Mutants of a nanobody against Protein yippee-like

Target, Protein yippee-like: MKNSVTFKKDSYWQARGKYSRRLNIRCKKCNHLICTYQKDGPGNLRRLYFDRIFSSKSLVDLQDKNLKKVSDLRCSNCKEILGIPYIYVKEKRKAFRLFQDAIIKKVIKISHFG

Starting nanobody (both chains numbered sequentially, with no antibody scheme): QVQLVETGGGLVQAGGSLRLSCAASGRTDDILVMAWFRQAPGTEREFVALIDITGETNYADSVKGRFVISRDNDKNMAYLQMNSLKSEDTAIYYCGAALDIRRGWGTGAKDYDYWGQGTQVTVSS

Structure prediction before any mutation:
Amino acid sequence: MKNSVTFKKDSYWQARGKYSRRLNIRCKKCNHLICTYQKDGPGNLRRLYFDRIFSSKSLVDLQDKNLKKVSDLRCSNCKEILGIPYIYVKEKRKAFRLFQDAIIKKVIKISHFG
Amino acid sequence: QVQLVETGGGLVQAGGSLRLSCAASGRTDDILVMAWFRQAPGTEREFVALIDITGETNYADSVKGRFVISRDNDKNMAYLQMNSLKSEDTAIYYCGAALDIRRGWGTGAKDYDYWGQGTQVTVSS
Repeated sequence: MKNSVTFKKDSYWQARGKYSRRLNIRCKKCNHLICTYQKDGPGNLRRLYFDRIFSSKSLVDLQDKNLKKVSDLRCSNCKEILGIPYIYVKEKRKAFRLFQDAIIKKVIKISHFG
Repeated sequence: QVQLVETGGGLVQAGGSLRLSCAASGRTDDILVMAWFRQAPGTEREFVALIDITGETNYADSVKGRFVISRDNDKNMAYLQMNSLKSEDTAIYYCGAALDIRRGWGTGAKDYDYWGQGTQVTVSS
């Protein structure tokens, strides 16, 4: 088995066609790396589901917190607001709704299935 | 596979400073956490400091305010600036790397997937 953790494979991943991208998400204002993230499916990055965040530690820890205790997503370097927390009701998942003009994304890995 | 090589150890007088470097090579894109641990004779490896890929850090209480960890993702390097050194800082210092941040945030040695061979730091009184 390879030594890297590439993609989380669960019902959400399966429901989106077993196609995922690993992304670096950076602040558009200062280019600071905000998080690493698994995007399931080929669609646009509109939501940042807490259960798909791989870094930072503080953001990963949000998976265990009550949403009422979760602050807005801000750049850890320049404090620019990047998104707001909410519940995606269709799947009852905690997420950030991203301000698209505030972030830059870069694909690092793409899942593949033979 | 990831290889880690520590440099910068040596002999230093109490109150002095030393900077350790850890160079990562191999499949470095997957490294989410880099950390320093230390081990004195007859003890288990003790957590010193960690830094994740976004720059968030954590420190053992015994080194807070004296040690600063940093990371250069482009060069695949981690650094430990050690100031105000004390005799109890004498140990072999090990660099560790983890590919998964979720295993309890890294203060246990078993949370790390790769280790360097260590570099000796000796603080004389």

Nothing here is measured in a lab: the structures are computed, and each effect is judged by how a model rates the interface.

Q: The first reference is the starting nanobody, whose E56 in CDR2 packs against target S56 and S58 and hydrogen bonds to both. What does E56R do?

A: Predicted affinity is lower. The nanobody adopts a different pose, with R56 forming a salt bridge to target D72. A long cation is probably a poor substitute for a carboxylate that accepts hydrogen bonds from the two serines. The reference stays.

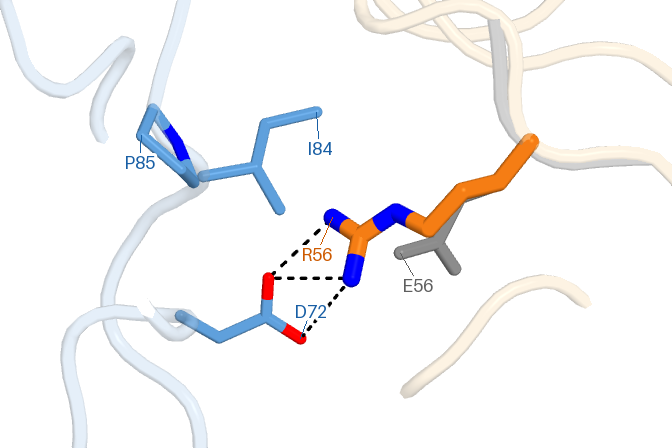
E56R with target D72, I84 and P85, showing the old side chain in gray, the new one in orange and target residues in blue. Only one of the repeated predictions is pictured each time, with dashes for its possible hydrogen bonds; some don't hold up in repeat predictions, and the text doesn't count them.

Q: In CDR3, I101 packs against target S55, S56, K57 and V60, while D111 has no steady partner. How does I101F/D111E fare?

A: The modelled interface deteriorates, so neither replacement is kept. The pose shifts, F101 lies against target F54, and nanobody R102 leaves target V60. E111 still makes no steady contact. The ring may be too bulky for the isoleucine's old site, though the pair does not isolate it.

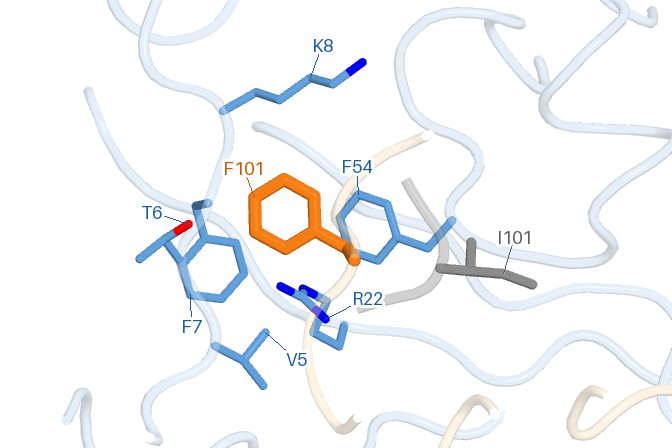
I101F with target V5, T6, F7, K8, R22 and F54.

Q: I53 in CDR2 rests on target L33, and D100 in CDR3 only grazes target V5. What is the effect of I53N/D100N?

A: The predicted effect is positive, and this mutant becomes the reference. N53 keeps the L33 contact and adds hydrogen bonds to target T36 and S55. N100 packs against target V5 and hydrogen bonds to R22 and the backbone of S4 and T6. An amide can both donate and accept hydrogen bonds, which plausibly suits these polar sites, but this mutant alone cannot divide the credit.

Other contacts rearrange too. Nanobody D30 trades its salt bridge with target K109 for packing on V5, nanobody L32 reaches target T36, and nanobody R103 pairs with target D64. Nanobody T54 and R102 lose their contacts with target S55 and V60, respectively.

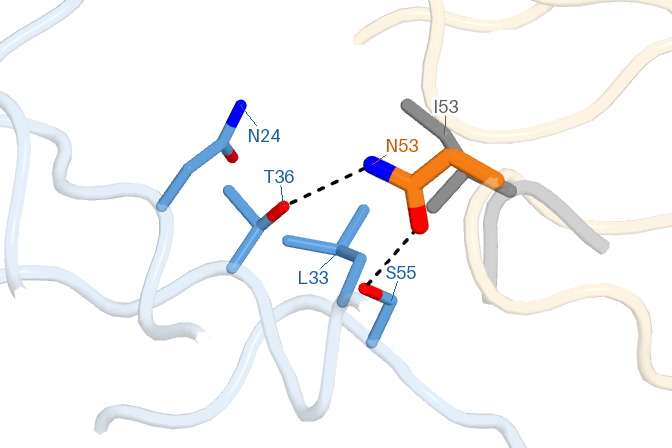
I53N with target N24, L33, T36 and S55.

Q: In the new reference, R102 of CDR3 leans on target F54. What happens with R102K?

A: Predicted affinity is about the same, and the reference stays. K102 has no steady target contact, which suggests that the arginine's packing on F54 contributes little.

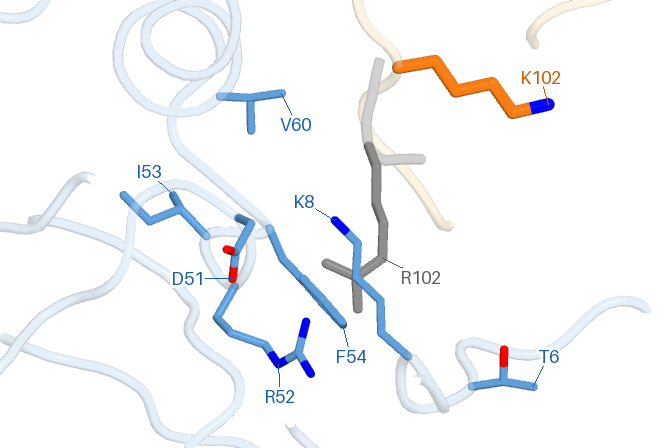
R102K with target T6, K8, D51, R52, I53, F54 and V60.

Q: Nanobody N53 touches target L33 and hydrogen bonds to T36 and S55, whereas G108 in CDR3 has no steady contact. How does N53I/G108K compare?

A: It is far inferior by the score and is dropped. I53 retains the L33 packing but cannot make the side-chain hydrogen bonds, and K108 finds no partner. New contacts of nanobody R27, D30 and T54 with target S111, R22 and S55, respectively, do not compensate. The lost hydrogen bonds are a likely cause, although replacing glycine could also strain CDR3.

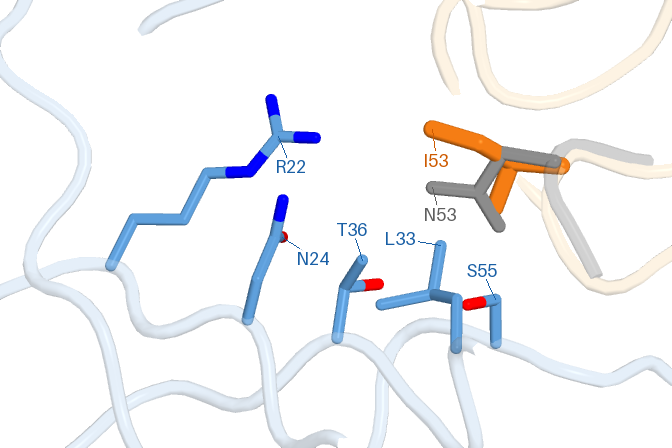
N53I with target R22, N24, L33, T36 and S55.

Q: L32 in CDR1 packs against target T36 and F54, and nanobody R102 also touches F54. What does L32E/R102L do?

A: It is predicted to diminish binding sharply and is set aside. The model cannot place the mutant with confidence, so there are no contacts to read. Putting a charge where leucine met an aromatic ring is a plausible cost, but the two replacements are not separated.

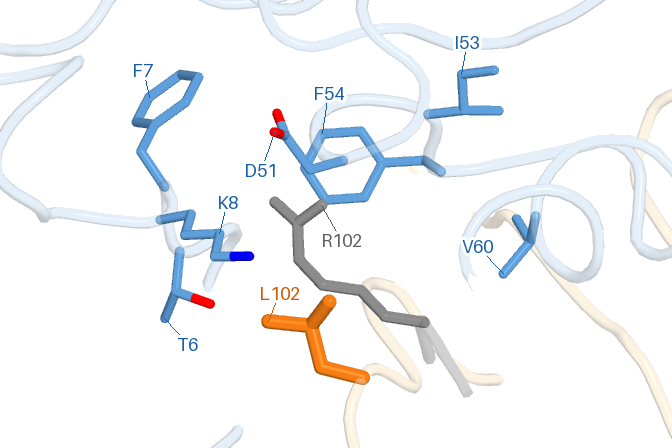
R102L with target T6, F7, K8, D51, I53, F54 and V60.

Q: Nanobody N53 lies among target L33, T36 and S55. Histidine can also donate and accept hydrogen bonds, so how does N53H behave?

A: Predicted affinity is much lower, and no reliable pose emerges. Polarity alone is apparently not enough: the ring is larger than the amide and presents its nitrogens at different places. N53 stays.

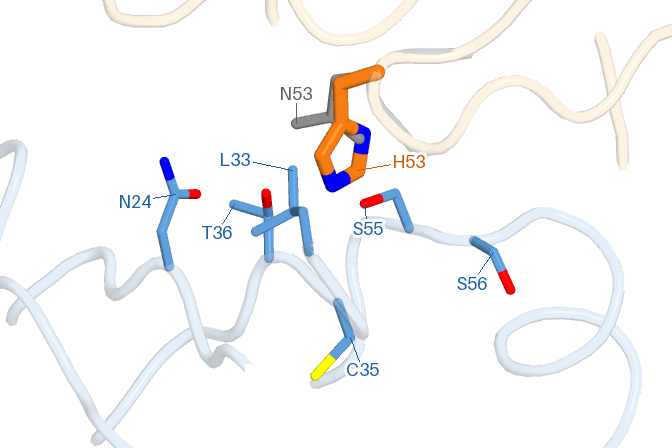
N53H with target N24, L33, C35, T36, S55 and S56.

Q: R102V puts a short, uncharged side chain in place of the CDR3 arginine that touches target F54. What follows?

A: The mutant is level with the reference by the score and is not adopted. V102 makes no steady contact, while neighbouring nanobody I101 settles against target F54. Neither length nor positive charge seems necessary at 102.

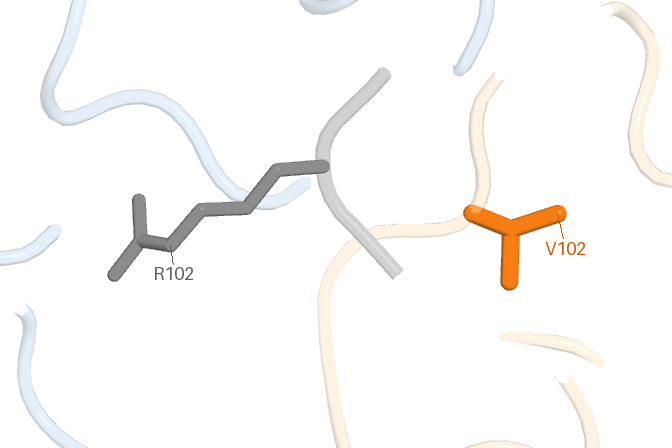
Close-up of R102V, with no target residue near enough to be drawn.

Q: T54 in CDR2 packs against target L33 and S56. What is the result of T54A?

A: The predicted effect is negative, so threonine stays. A54 only brushes target H32, L33, I34, S56 and S76. Nanobody L32 gains a contact with target R22, but the salt bridge from nanobody R103 to target D64 disappears. Alanine is probably too small to fill the threonine's space.

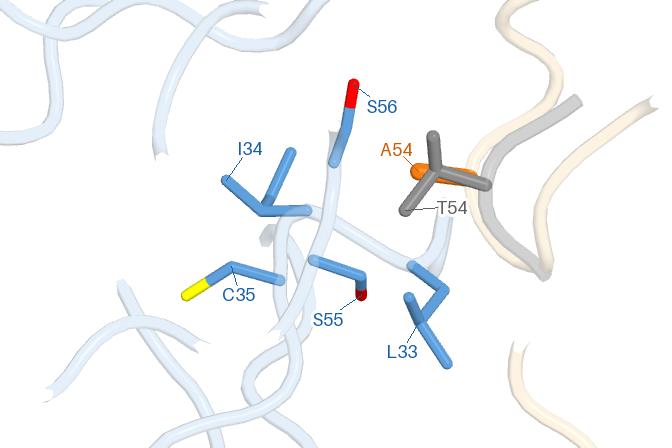
T54A with target L33, I34, C35, S55 and S56.

Q: R102D reverses the charge of the nanobody residue resting on target F54. How does it fare?

A: The modelled interface deteriorates severely, leaving no trustworthy pose, and the reference stays. Since lysine and valine are both tolerated, the trouble is probably the aspartate rather than the missing arginine. Repulsion from nearby target D51 or a change in loop shape could be responsible, but no contacts are available to tell.

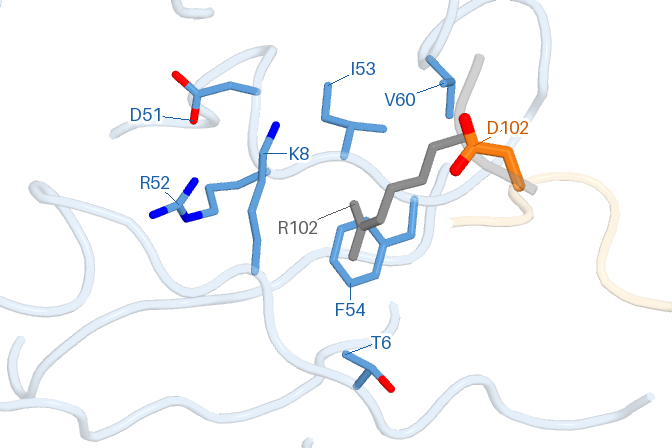
R102D with target T6, K8, D51, R52, I53, F54 and V60.

Q: Nanobody N53 hydrogen bonds to target T36 and S55 and touches L33. What does N53I do on its own?

A: It is predicted to diminish binding greatly, with no dependable pose. This mutant differs from the starting nanobody only by D100N, so that replacement alone does not account for the earlier gain. With N100 present, the asparagine at 53 matters a great deal, probably through its two hydrogen bonds, and it is retained.

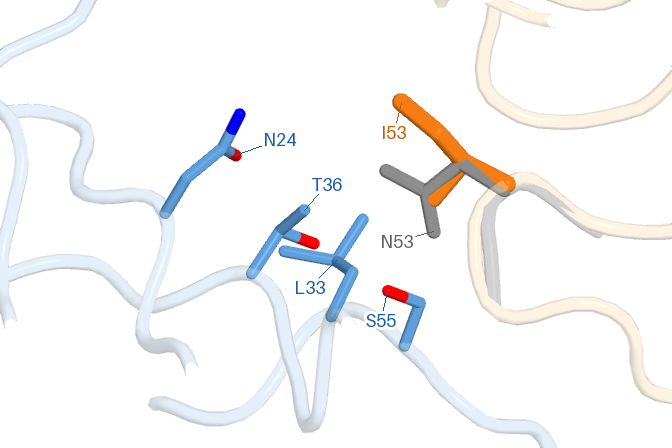
N53I with target N24, L33, T36 and S55.

Q: In CDR3, L99 packs against target S4 and makes a backbone hydrogen bond to R22, while R103 forms a salt bridge with target D64. What about L99E/R103Q?

A: Predicted affinity is far lower, the placement is uncertain, and both replacements are discarded. Glutamine cannot form the salt bridge, and glutamate puts a charge where a nonpolar side chain packed. Either or both could explain the loss.

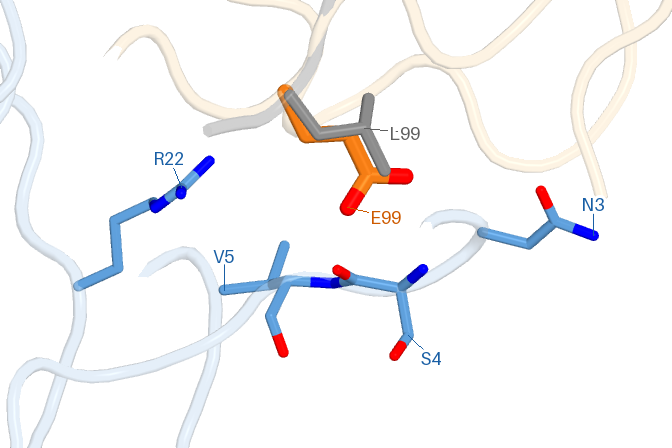
L99E with target N3, S4, V5 and R22.

Q: W105 in CDR3 lies against target K57, and nanobody N53 contacts target L33, T36 and S55. How does N53I/W105R compare?

A: It is much inferior by the score, has no convincing pose, and is not kept. Arginine might repel the lysine that tryptophan accommodates. However, N53I causes a large drop by itself, so this mutant says little about position 105.

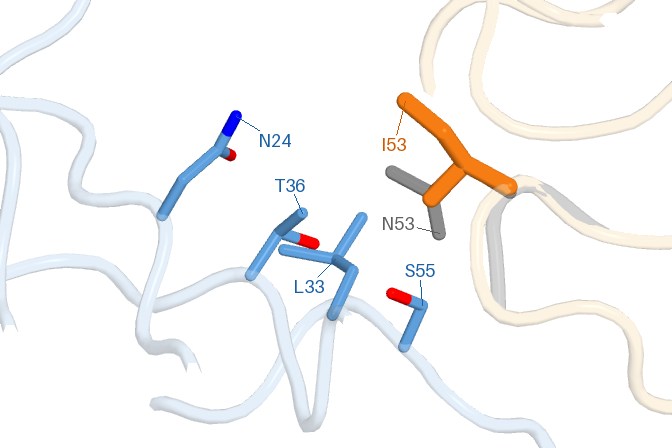
N53I with target N24, L33, T36 and S55.

Q: D30 in CDR1 touches target V5, and nanobody T54 packs against target L33 and S56. What is the effect of D30K/T54S?

A: The predicted effect is strongly negative, and the pose cannot be assigned with confidence. Serine lacks threonine's methyl group, so it may underfill the site as alanine seems to. Lysine at 30 could also be unwelcome near target R22 and K109. Neither explanation is isolated, and the reference stays.

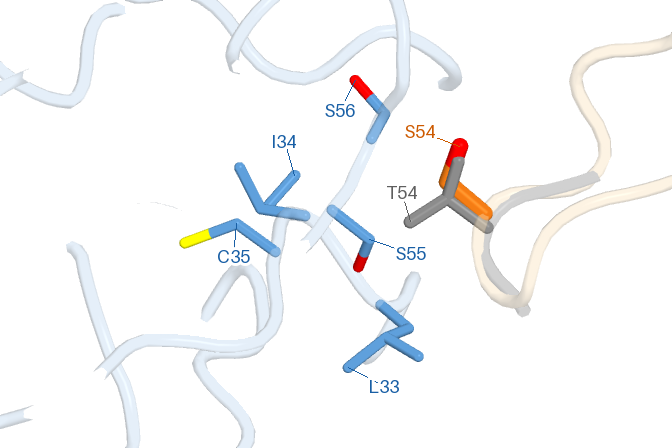
T54S with target L33, I34, C35, S55 and S56.

Q: Nanobody E56 hydrogen bonds to target S56 and S58, including the S58 backbone, and nanobody R102 touches target F54. What does E56G/R102F do?

A: The modelled interface deteriorates greatly, with no settled pose, and the mutant is dropped. Glycine removes the whole side chain that engaged the serines, a likely cost in view of E56R. Phenylalanine may contribute too, since position 102 does not accept every residue.

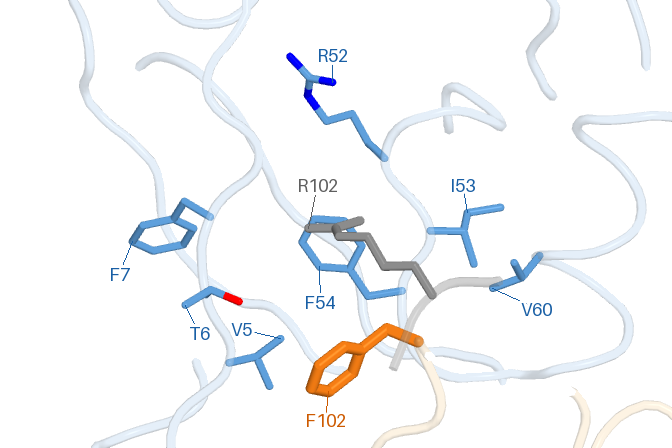
R102F with target V5, T6, F7, R52, I53, F54 and V60.

Q: N53R places arginine at the CDR2 position that meets target L33, T36 and S55. How does it fare?

A: Predicted affinity is much lower, and the model finds no credible pose, so N53 remains. Isoleucine, histidine and arginine all do poorly here despite their different chemistry. The site seems to call for both the compact size and the hydrogen-bonding pattern of asparagine.

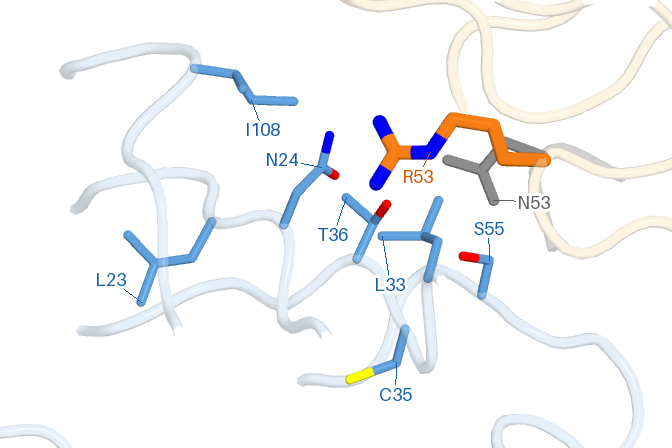
N53R with target L23, N24, L33, C35, T36, S55 and I108.

Q: R27 in CDR1 barely reaches target K109, while nanobody E56 packs and hydrogen bonds with target S56 and S58. What happens with R27L/E56P?

A: The mutant is far inferior by the score and is not carried forward. P56 makes no steady contact. L27 packs against target S111, nanobody D30 bonds to the S111 backbone, and nanobody L32 touches target R22. These CDR1 gains apparently cannot offset the lost serine contacts, and proline may also distort CDR2. Each mutant that removes E56 has fallen behind.

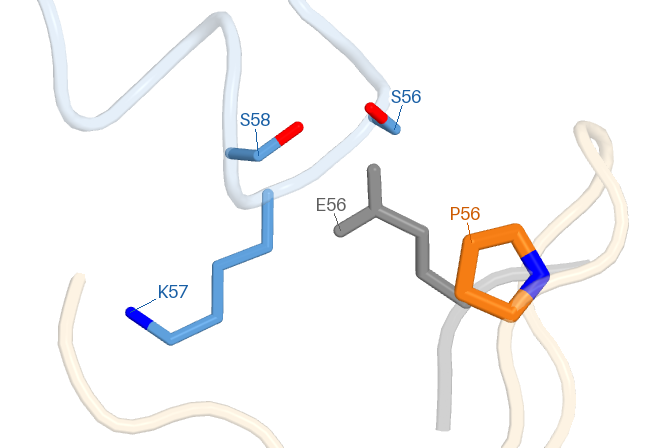
E56P with target S56, K57 and S58.

Q: In the reference, I101 of CDR3 makes only glancing contact with target F54. What does I101S do?

A: It is predicted to boost binding, and this mutant becomes the reference. S101 packs against F54 and hydrogen bonds to its backbone. That bond may help, but the gain could also come from removing a branched side chain that fits poorly here.

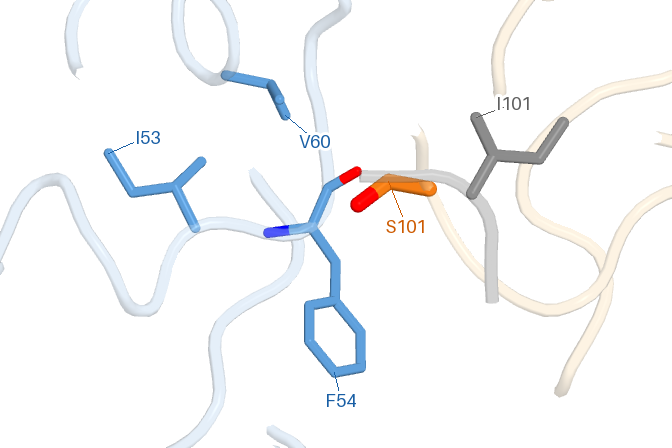
I101S with target I53, F54 and V60.

Q: Nanobody S101 packs against target F54 and bonds to its backbone. How does S101L compare?

A: Predicted affinity is essentially unchanged, so serine stays. L101 hardly touches F54 and lacks the hydrogen bond, while nanobody N100 packs against target V5. The serine's bond therefore looks dispensable. Leucine branches farther from the backbone than isoleucine and may suit the loop better, but the contacts do not settle this.

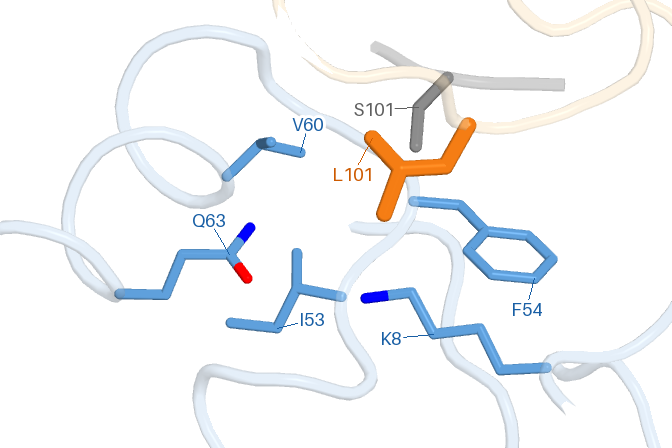
S101L with target K8, I53, F54, V60 and Q63.

The best design overall is I53N/D100N/I101S. It is far superior to the starting nanobody by the score, although its predicted interface is only moderately confident.

Final nanobody: QVQLVETGGGLVQAGGSLRLSCAASGRTDDILVMAWFRQAPGTEREFVALIDNTGETNYADSVKGRFVISRDNDKNMAYLQMNSLKSEDTAIYYCGAALNSRRGWGTGAKDYDYWGQGTQVTVSS

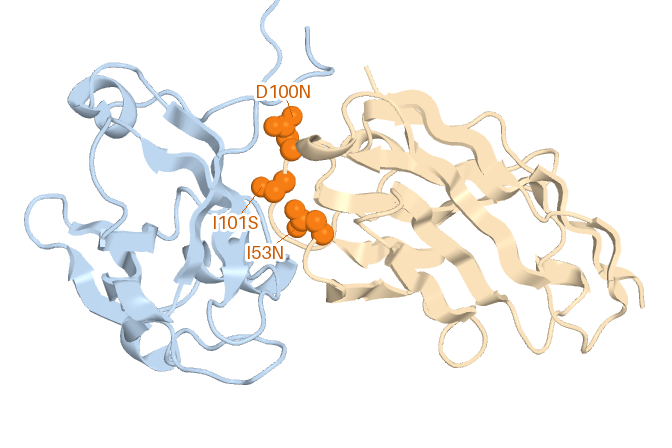
The final complex, with the target in pale blue, the nanobody in pale orange and the side chains that differ from the start as orange spheres.

For this target, the predictions favor a CDR2 closely fitted to target L33, T36 and S55 through S58. The clearest preference is for asparagine at nanobody 53, bonding to target T36 and S55. Threonine at nanobody 54 supplies packing against target L33 and S56, and glutamate at nanobody 56 engages target S56 and S58.

In CDR3, the favored design has N100 bonding to the backbone of target S4 and T6, though its own contribution is not isolated. Serine or leucine serves at nanobody 101 beside target F54, and arginine, lysine or valine at 102. Nanobody L32 on target R22, T36 and F54, L99 on target S4, R103 on target Q63 and D64, and W105 on target K57 are sensible to keep, but they are varied only in pairs, as is nanobody D30.

The predictions disfavor isoleucine, histidine or arginine at nanobody 53, a smaller side chain at 54, giving up the glutamate at 56, and aspartate at 102.